# Side-chain changes in an antibody Fv modelled against MshK

The target was MSHA biogenesis protein MshK from Comamonadaceae: MALAFGSTLVTQGASAQVTEPQRIPPISAKAQRGVLRVLAPPEVLMDGQPARLAPGARIRDRNNLMVVSGALLGQELVVRYTRDPLGLVHEVWILRASEAAAGMPPQPAPTPY

The starting Fv, with heavy and light chains each numbered sequentially, was: VH: QVQLLESGAVLARPGTSVKISCKASGFTSTYSDDHWVKQRPGQGLEWIGGNYPYLGKTMYDPKFQGRVTITADTSTSTVFMELSSLRSEDTAVYYCARSVNWLHLYWGQGTLVTVSS VL: DIQMTQSPSSLSASVGDRVTITCKASQDIYDNLSWYQQKPEKAPKSLIYYAALLADGVPSRFSGSGSGTDYTLTISSLQPEDFATYYCLQTSSSPWTFGGGTKVEIK

Modelled complex:
């Protein structure tokens, strides 16, 4: 009967899970961290500030598969991302919680246009 | 540091309205969302609705739709919740909460609303 | 509406114990899960956001994990100040929904 028989093996923290697959290709070393919300593509918020997706922007999900921006409406997403020389959001990787919890390398400030 | 300060406790009669306030201070972001959360005595937390000023939207839980109105006054950094047609089951503590960077909530101290005849 | 099933509803533990609390969502919430601590007659306090990110000022003995529909809050070594009620919250879709809460009591 015990439908709620829970986590007998929860004696170890799951926060240090390292069994998740590596991304192929990996997240760009130039990518910076942000919180993304898709408003009405190409319009987005990055860290609560207005931004726009570049034409042909590539968005990869938690499994590194391409997704269209319209499928992300209404979600708050922790991401790594790059900007093109015009300041438009060019590449986006939607982070797993485990990836978001890991530290980011220091990044240089991008040159605004 | 950051603070959300709610208005004082309210004693109200059934069928009337109450409007409670939440004044924000110490926040530096201009892109924040404000939410209201209900907690009946001895019970859990229940989301009422949220105001998303940059999006120009206010969203409500359907069970409160039509009885609750959330508004904001940016000149005073104050968010309001008005609940009309009060019933005894509306007796609860009402928390305001602010989302900074859209990921987690900072909470006010709560406002007790007591509805009794 | 997304239903959040939080378990256990209560537990008794001693200082130093490892405590694990779970929340299960009725559908994928894409890591849009946060954890809150509430002490009697006080406002909730943020602990964890985006399933695993520690809120400012929260001790490292708190951690969050999980994905999809299954999420876990862990306290690695319970301290006297950790006796409280804990709630999860999904923010993936409106209306936002809380778990039913887990009361952690001193044994």
């Amino acid at each position: 009967m015990a439908l709620a028989f829970g986590s007998t093996l929860v004696t170890q923290g799951a926060s240090a899970q390292v069994t998740e697959p590596q991304r192929i290709p990996p997240i760009s070393a130039k990518a910076q961290r942000g919180v993304l919300r898709v408003l009405a593509p190409p319009e987005v918020l990055m860290d609560g500030q207005p931004a726009r997706l570049a034409p042909g922007a590539r968005i990869r999900d938690r499994n590194n598969l391409m997704v269209v921006s319209g499928a992300l409406l209404g979600q708050e997403l922790v991401v790594r991302y790059t900007r093109d020389p015009l300041g438009l959001v060019h590449e986006v990787w939607i982070l797993r919680a485990s990836e978001a919890a890991a530290g980011m390398p220091p990044q240089p400030a991008p040159t605004p246009y | 540091q950051v603070q959300l300060l709610e208005s004082g406790a309210v004693l109200a009669r059934p069928g009337t309205s109450v409007k409670i306030s939440c004044k924000a201070s110490g926040f530096t972001s201009t892109y924040s969302d404000d939410h209201w959360v209900k907690q009946r005595p001895g019970q859990g937390l229940e989301w009422i609705g949220g105001n998303y000023p940059y999006l120009g939207k206010t969203m409500y839980d359907p069970k409160f739709q039509g009885r609750v109105t959330i508004t904001a006054d940016t000149s005073t950094s104050t968010v309001f919740m008005e609940l009309s047609s009060l019933r005894s089951e509306d007796t609860a503590v009402y928390y305001c909460a602010r989302s900074v960077n859209w990921l987690h909530l900072y909470w006010g101290q709560g406002t007790l609303v007591t509805v009794s005849s | 509406d997304i239903q959040m099933t939080q378990s256990p509803s209560s537990l008794s533990a001693s200082v130093g114990d490892r405590v694990t609390i779970t929340c299960k969502a009725s559908q994928d919430i894409y890591d849009n899960l946060s954890w809150y601590q509430q002490k009697p007659e006080k406002a909730p306090k943020s602990l964890i956001y985006y399933a695993a990110l520690l809120a400012d000022g929260v001790p490292s003995r708190f951690s969050g994990s999980g994905s999809g529909t299954d999420y876990t809050l862990t306290i690695s070594s319970l301290q006297p100040e950790d006796f409280a009620t804990y709630y999860c919250l999904q923010t993936s879709s409106s209306p936002w929904t809380f778990g039913g809460g887990t009361k952690v009591e001193i044994k």

All structures and binding outcomes here were computed, and none was measured.

## 1. Heavy p.Trp102Leu/heavy p.Leu103Lys/light p.Asn32Tyr

In CDR-H3, heavy Leu103 lay against target Val35 and Val78, while heavy Trp102 had no lasting partner. Light Asn32, in CDR-L1, grazed target Glu76. Predicted affinity fell steeply, and the starting design remained the current lead. The mutant could not be placed reliably on the target. A charged lysine beside two valines might have been costly in this setting, but the three changes could not be separated.

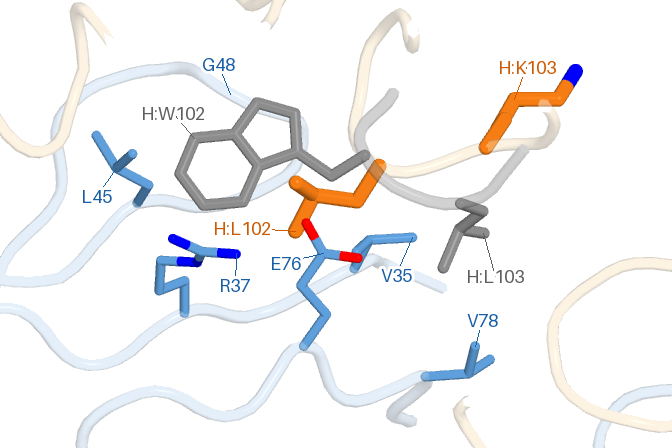
Heavy p.Trp102Leu/p.Leu103Lys laid onto the earlier pose near target Val35, Glu76 and Val78, with old side chains gray, new ones orange and target residues blue. In every panel, a dashed line is a polar contact in that particular model; the text goes by what most predictions agree on, which may be fewer bonds.

## 2. Heavy p.Asn101Leu

Heavy Asn101, in CDR-H3, only brushed target Val35. Leucine was strongly disfavored by the calculation, and no dependable binding orientation emerged. A hydrophobic side chain beside a valine looked chemically reasonable, so the contacts left this result unexplained.

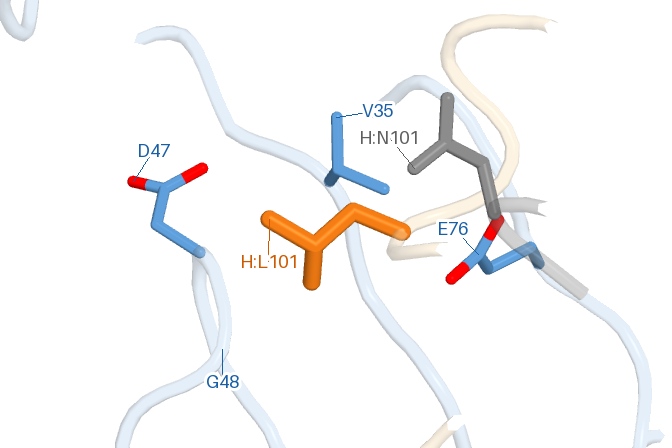
Heavy p.Asn101Leu with target Val35, Asp47, Gly48 and Glu76.

## 3. Heavy p.Leu55Ile/light p.Asp31Ile/light p.Ala51Pro

Light Asp31, in CDR-L1, formed a salt bridge with target Arg62 and rested on target Ala97, hydrogen-bonding to its backbone. Light Ala51, in CDR-L2, skimmed the same alanine, and heavy Leu55, in CDR-H2, met target Leu39. The modelled interface deteriorated badly, leaving no trustworthy structure. Isoleucine could not supply the aspartate's polar interactions, and proline may have strained CDR-L2.

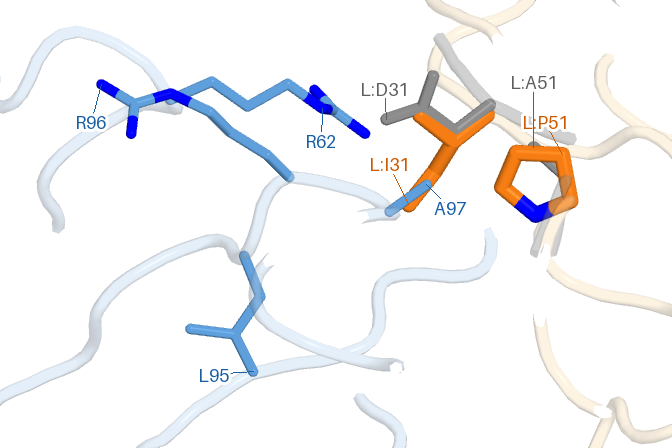
Light p.Asp31Ile/p.Ala51Pro laid onto the earlier pose beside target Arg62 and Ala97.

## 4. Heavy p.Tyr54Ala/heavy p.Asn101Ser/light p.Tyr50Leu

Light Tyr50, in CDR-L2, nestled among target Val78, Ala97 and Ala100 and hydrogen-bonded to target Arg62 and the Leu95 backbone. Heavy Tyr54, in CDR-H2, leaned on target Leu39, and heavy Asn101 brushed target Val35. The predicted effect was strongly negative, with the pose unresolved. Losing the ring and hydroxyl of light Tyr50 was a plausible cause, although the heavy chain also lost packing surface.

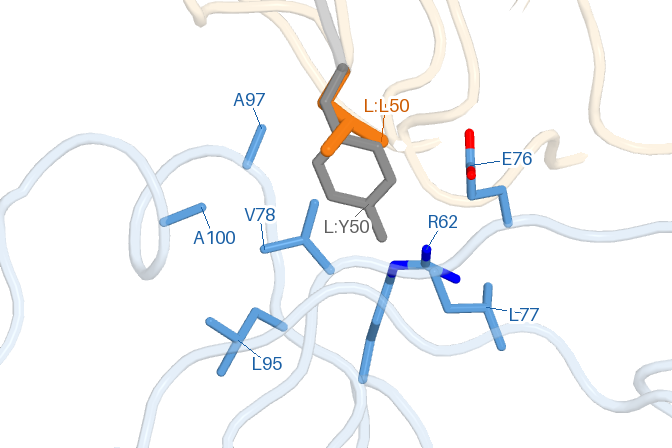
Light p.Tyr50Leu among target Arg62, Val78, Leu95, Ala97 and Ala100.

## 5. Light p.Tyr30Gln/p.Asp31Leu/p.Ala51Val

In CDR-L1, light Tyr30 hydrogen-bonded through its backbone to target Arg62, and light Asp31 engaged both that arginine and target Ala97, which light Ala51 just reached. Predicted affinity again dropped sharply, and the model settled on no clear arrangement. As in mutant 3, a hydrocarbon had replaced the carboxylate and light Ala51 had grown, so either could have been responsible.

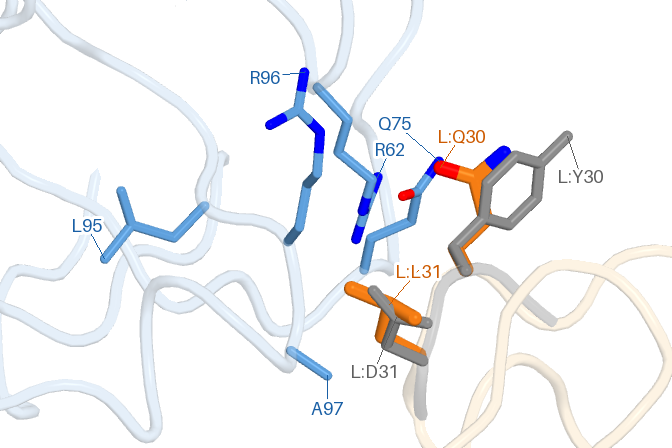
Light p.Tyr30Gln/p.Asp31Leu laid onto the earlier pose near target Arg62, Gln75 and Ala97.

## 6. Heavy p.Asn101Leu/heavy p.Trp102Leu/light p.Tyr30Asp

Heavy Asn101 had only its glancing contact with target Val35, heavy Trp102 had nothing steady, and light Tyr30 offered its backbone to target Arg62. The modelled interface improved, and this mutant became the current lead.

The Fv shifted, bringing heavy Leu101 against target Val35 and Asp47, heavy Leu102 against target Val35 and Val78, and heavy Leu55 onto target Gly74. The backbones of heavy Leu102 and Leu103 bonded to target Glu76, although heavy Leu103 left target Val35. Light Asp30 kept the backbone bond and added packing against target Arg62.

The leucines probably suited the valines of the target's strands, and the aspartate the arginine's positive charge. Heavy p.Asn101Leu had been strongly disfavored alone, so the gain evidently needed at least one of its companions.

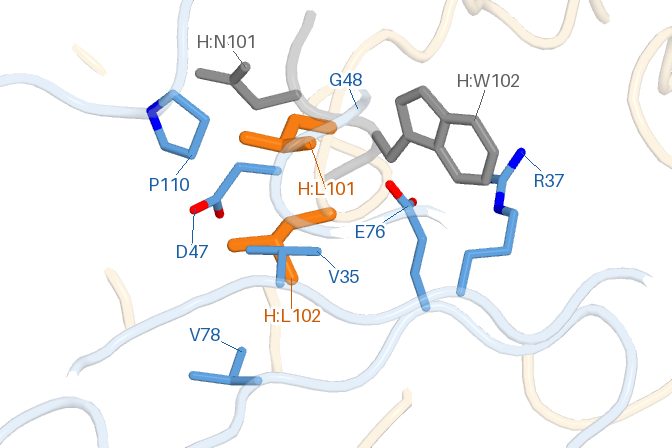
Heavy p.Asn101Leu/p.Trp102Leu with target Val35, Asp47, Glu76 and Val78.

## 7. Heavy p.Tyr31Asn/light p.Asp30Gly/light p.Ala51Glu

Heavy Tyr31, in CDR-H1, now covered target Leu45 and Gly48. Light Asp30 held target Arg62, and light Ala51 skimmed target Ala97. The combination was computed to be highly unfavorable and gave no reliable complex. Lost aromatic packing, a more flexible CDR-L1 and a new charge beside the target helix could each have contributed.

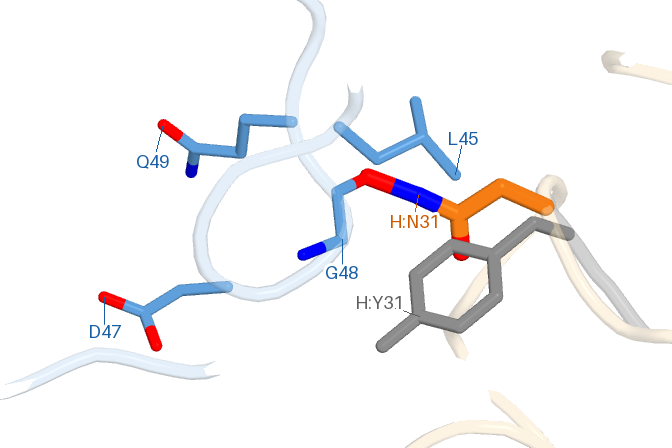
Heavy p.Tyr31Asn beside target Leu45, Asp47, Gly48 and Gln49.

## 8. Heavy p.Val100Tyr/p.Leu102Trp/p.Tyr106Ser

Within CDR-H3, heavy Val100 grazed target Glu76, heavy Leu102 sat on target Val35 and Val78 with its backbone bonded to that glutamate, and heavy Tyr106 had no consistent contact. Predicted affinity fell far below that of the current lead. The geometry was uncertain, but two bulky rings may have crowded the repacked loop.

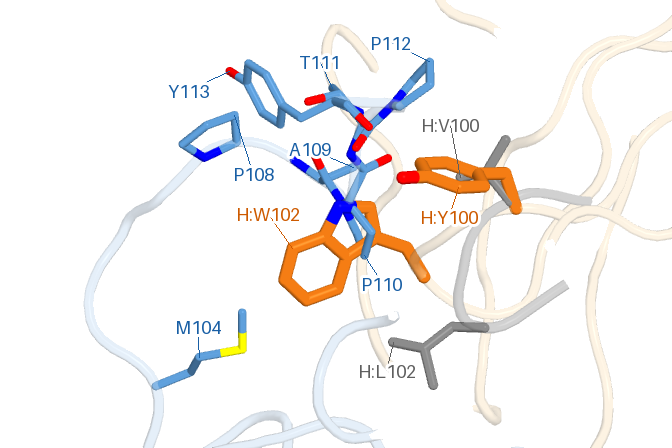
Heavy p.Val100Tyr/p.Leu102Trp laid onto the earlier pose near target Met104, Pro110 and Tyr113.

## 9. Light p.Asn32Tyr

In the current lead, light Asn32 made no persistent contact with the target. The predicted effect of tyrosine was positive, and the change was carried forward. Light Tyr32 lay against target Glu76 and hydrogen-bonded to its backbone, suggesting that the longer side chain spanned a gap that asparagine could not. The same change had been part of disfavored mutant 1, with different companions and a different CDR-H3.

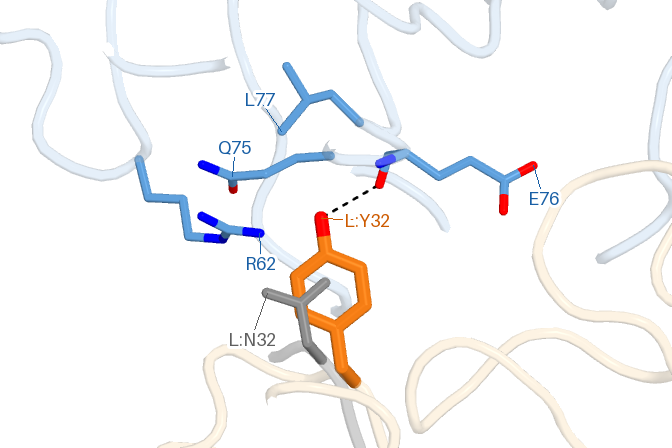
Light p.Asn32Tyr with target Arg62, Gln75, Glu76 and Leu77.

## 10. Heavy p.Leu103Lys/heavy p.His104Thr/light p.Thr91Ser

Heavy Leu103 bonded through its backbone to target Glu76. Neither its CDR-H3 neighbor, heavy His104, nor light Thr91 in CDR-L3 had a steady target partner. Predicted affinity rose substantially, making this mutant the current lead.

Heavy Lys103 merely grazed target Pro110 and Thr111, the other new residues still lacked steady contacts, and heavy Leu102 lost its backbone bond to target Glu76. However, heavy Val2 in the framework and heavy Phe27 in CDR-H1 now met the target's terminal Tyr113. The benefit may therefore have been indirect, through accommodation of the target's tail, and no single change could claim it. Unlike in mutant 1, lysine replaced a leucine that was no longer covering target valines.

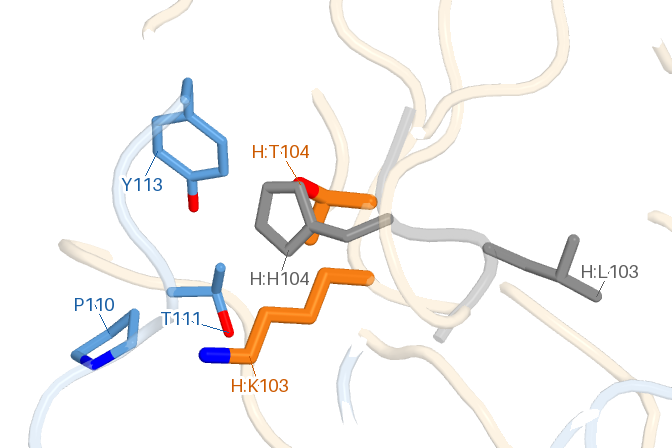
Heavy p.Leu103Lys/p.His104Thr near target Pro110, Thr111 and Tyr113, with the old binder laid onto the new pose.

## 11. Heavy p.Leu101Asn/p.Leu102Trp/p.Lys103Ile

Heavy Leu101 pressed against target Val35 and Asp47, heavy Leu102 against target Glu76, and heavy Lys103 just reached target Pro110 and Thr111. The calculation strongly disfavored this mutant and could not position it with confidence. Two changes restored starting residues, so the result was consistent with the leucine pair mattering, although removing the lysine might also have hurt.

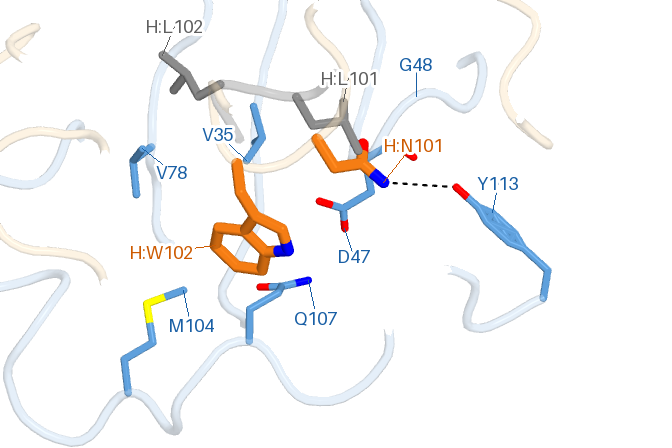
Heavy p.Leu101Asn/p.Leu102Trp with target Val35, Asp47, Val78 and Tyr113.

## 12. Light p.Asp31Pro

Light Asp31 no longer had its salt bridge but still rested on target Ala97 and bonded to its backbone. With proline, the modelled interface deteriorated markedly. Light Pro31 scarcely reached target Arg62 and Ala97, and the Fv moved. Light Tyr50 traded its bond to target Arg62 for one to the target Val78 backbone, light Ala52 gained packing on target Ala97, and heavy Phe27 lost target Tyr113. Proline's inability to donate a hydrogen bond or mimic the carboxylate, together with its rigidity, probably unseated this anchor.

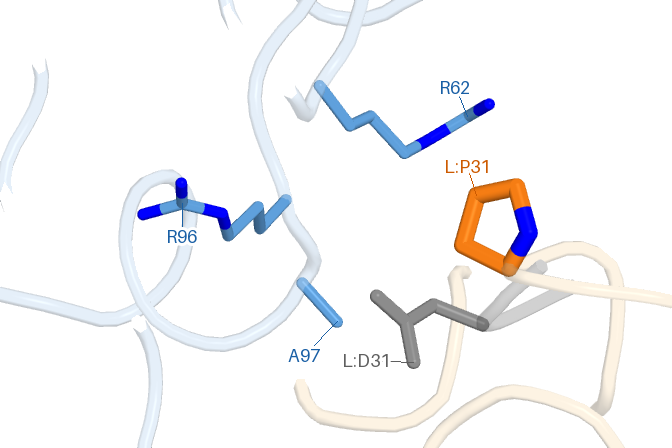
Light p.Asp31Pro beside target Arg62, Arg96 and Ala97.

## 13. Heavy p.Phe27Trp/heavy p.Tyr31Ser/light p.Tyr32Trp

Heavy Phe27 touched target Tyr113, heavy Tyr31 hydrogen-bonded to target Arg37 and Glu76 while covering target Leu45 and Gly48, and light Tyr32 bonded to the target Glu76 backbone. The predicted effect was large and negative.

In a shifted pose, heavy Trp27 and Val2 no longer held target Tyr113, heavy Ser31 only grazed target Arg37, and light Trp32 only grazed target Glu76 and Leu77. Heavy Leu101 also left target Asp47. The loss of well-fitted rings and their hydroxyl bonds apparently outweighed several regained contacts, including the salt bridge from light Asp31 to target Arg62.

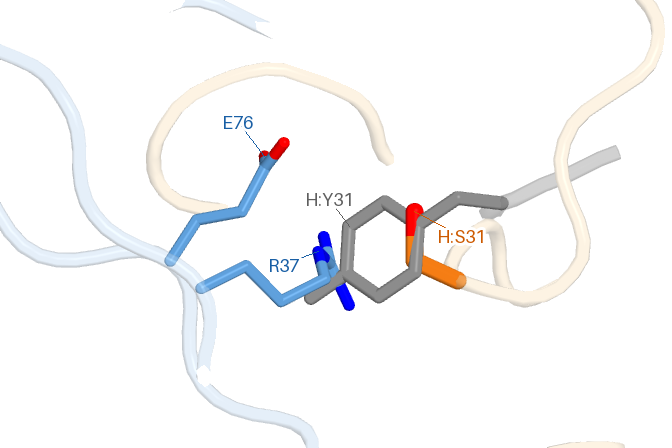
Heavy p.Tyr31Ser near target Arg37 and Glu76, with the old binder laid onto the new pose.

## 14. Heavy p.Tyr31Pro/heavy p.Leu102Phe/light p.Tyr50Ile

Heavy Tyr31 engaged target Arg37, Leu45, Gly48 and Glu76, and heavy Leu102 also lay on that glutamate. Light Tyr50 linked target Arg62, Val78 and Leu95 with the helical Ala97 and Ala100. Predicted affinity plunged, and no credible pose remained. Neither tyrosine's replacement could combine ring packing with side-chain hydrogen bonding, a likely cause, though phenylalanine's bulk could not be excluded.

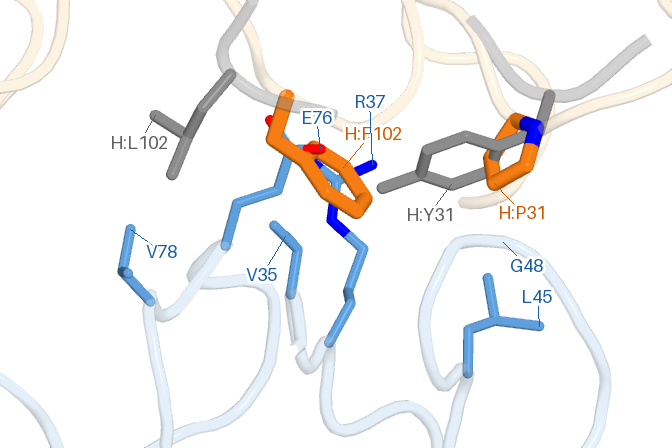
Heavy p.Tyr31Pro/p.Leu102Phe laid onto the earlier pose near target Val35, Arg37, Leu45 and Glu76.

## 15. Heavy p.Leu102Gln/light p.Tyr32Leu/light p.Tyr50Leu

Heavy Leu102 and light Tyr32 both contacted target Glu76, while light Tyr50 held its site between target Arg62, Val78 and the helix. These changes were computed to be very unfavorable, and the binding mode was left undefined. The leucines presumably could not replace the tyrosines' hydrogen bonds, and glutamine may have packed less well in CDR-H3.

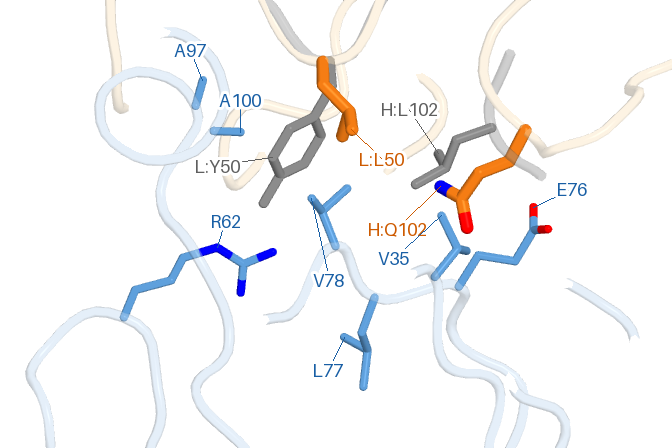
Heavy p.Leu102Gln/light p.Tyr50Leu laid onto the earlier pose near target Arg62, Glu76, Val78 and Ala97.

## 16. Heavy p.Phe27Leu/light p.Asp31Glu/light p.Leu53Met

Heavy Phe27 met target Tyr113, light Asp31 held target Ala97, and light Leu53, in CDR-L2, lay across target Ala100 and Ala101. The mutant was heavily disfavored by the calculation. Light Glu31 and Met53 preserved their predecessors' contacts, but the pose shifted and both heavy Leu27 and Val2 lost target Tyr113. This pointed toward the missing phenyl ring, without isolating it.

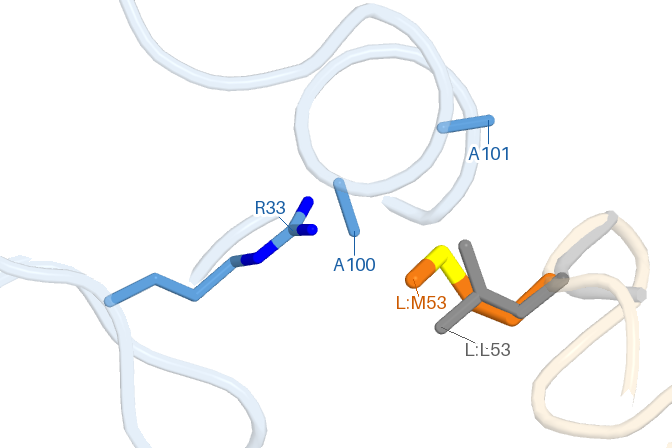
Light p.Leu53Met with target Arg33, Ala100 and Ala101.

## The resulting design and the target's preferences

Mutant 10, which included the changes from mutants 6 and 9, was the best overall, with predicted affinity far above the start and a confidently modelled interface: VH: QVQLLESGAVLARPGTSVKISCKASGFTSTYSDDHWVKQRPGQGLEWIGGNYPYLGKTMYDPKFQGRVTITADTSTSTVFMELSSLRSEDTAVYYCARSVLLKTLYWGQGTLVTVSS VL: DIQMTQSPSSLSASVGDRVTITCKASQDIDDYLSWYQQKPEKAPKSLIYYAALLADGVPSRFSGSGSGTDYTLTISSLQPEDFATYYCLQSSSSPWTFGGGTKVEIK

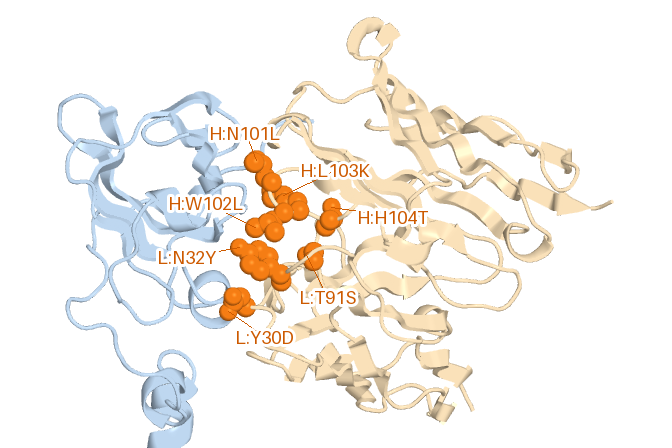
The whole final complex, with the target pale blue, the binder pale orange and side chains that differ from the start as orange spheres.

On the light chain, the predictions favored Tyr50 for packing and hydrogen bonding beside the target helix, Leu53 over that helix's alanines, and Asp31 as a hydrogen-bonding partner for target Ala97. Light Asp30 sat against target Arg62, and light Tyr32 reached the target Glu76 backbone. Of these, only light Asp31 and Tyr32 were supported by single changes.

On the heavy chain, they favored paired leucines at 101 and 102 near target Val35 and Glu76, and Tyr31 to join polar and nonpolar surfaces around target Arg37 and Leu45. Heavy Val2, Phe27, Thr28 and Val100, with light Asp56, gathered around target Tyr113. Heavy Lys103, heavy Thr104 and light Ser91 were favored as a set, despite making little direct contact.

The calculations argued against proline at light 31 and, less directly, against hydrophobic residues there, enlarging light Ala51, returning an aromatic ring to heavy 102, or replacing the contacting tyrosines or heavy Phe27. CDR-H3 changes were best judged in combination, since the same residue could appear in both favored and disfavored mutants.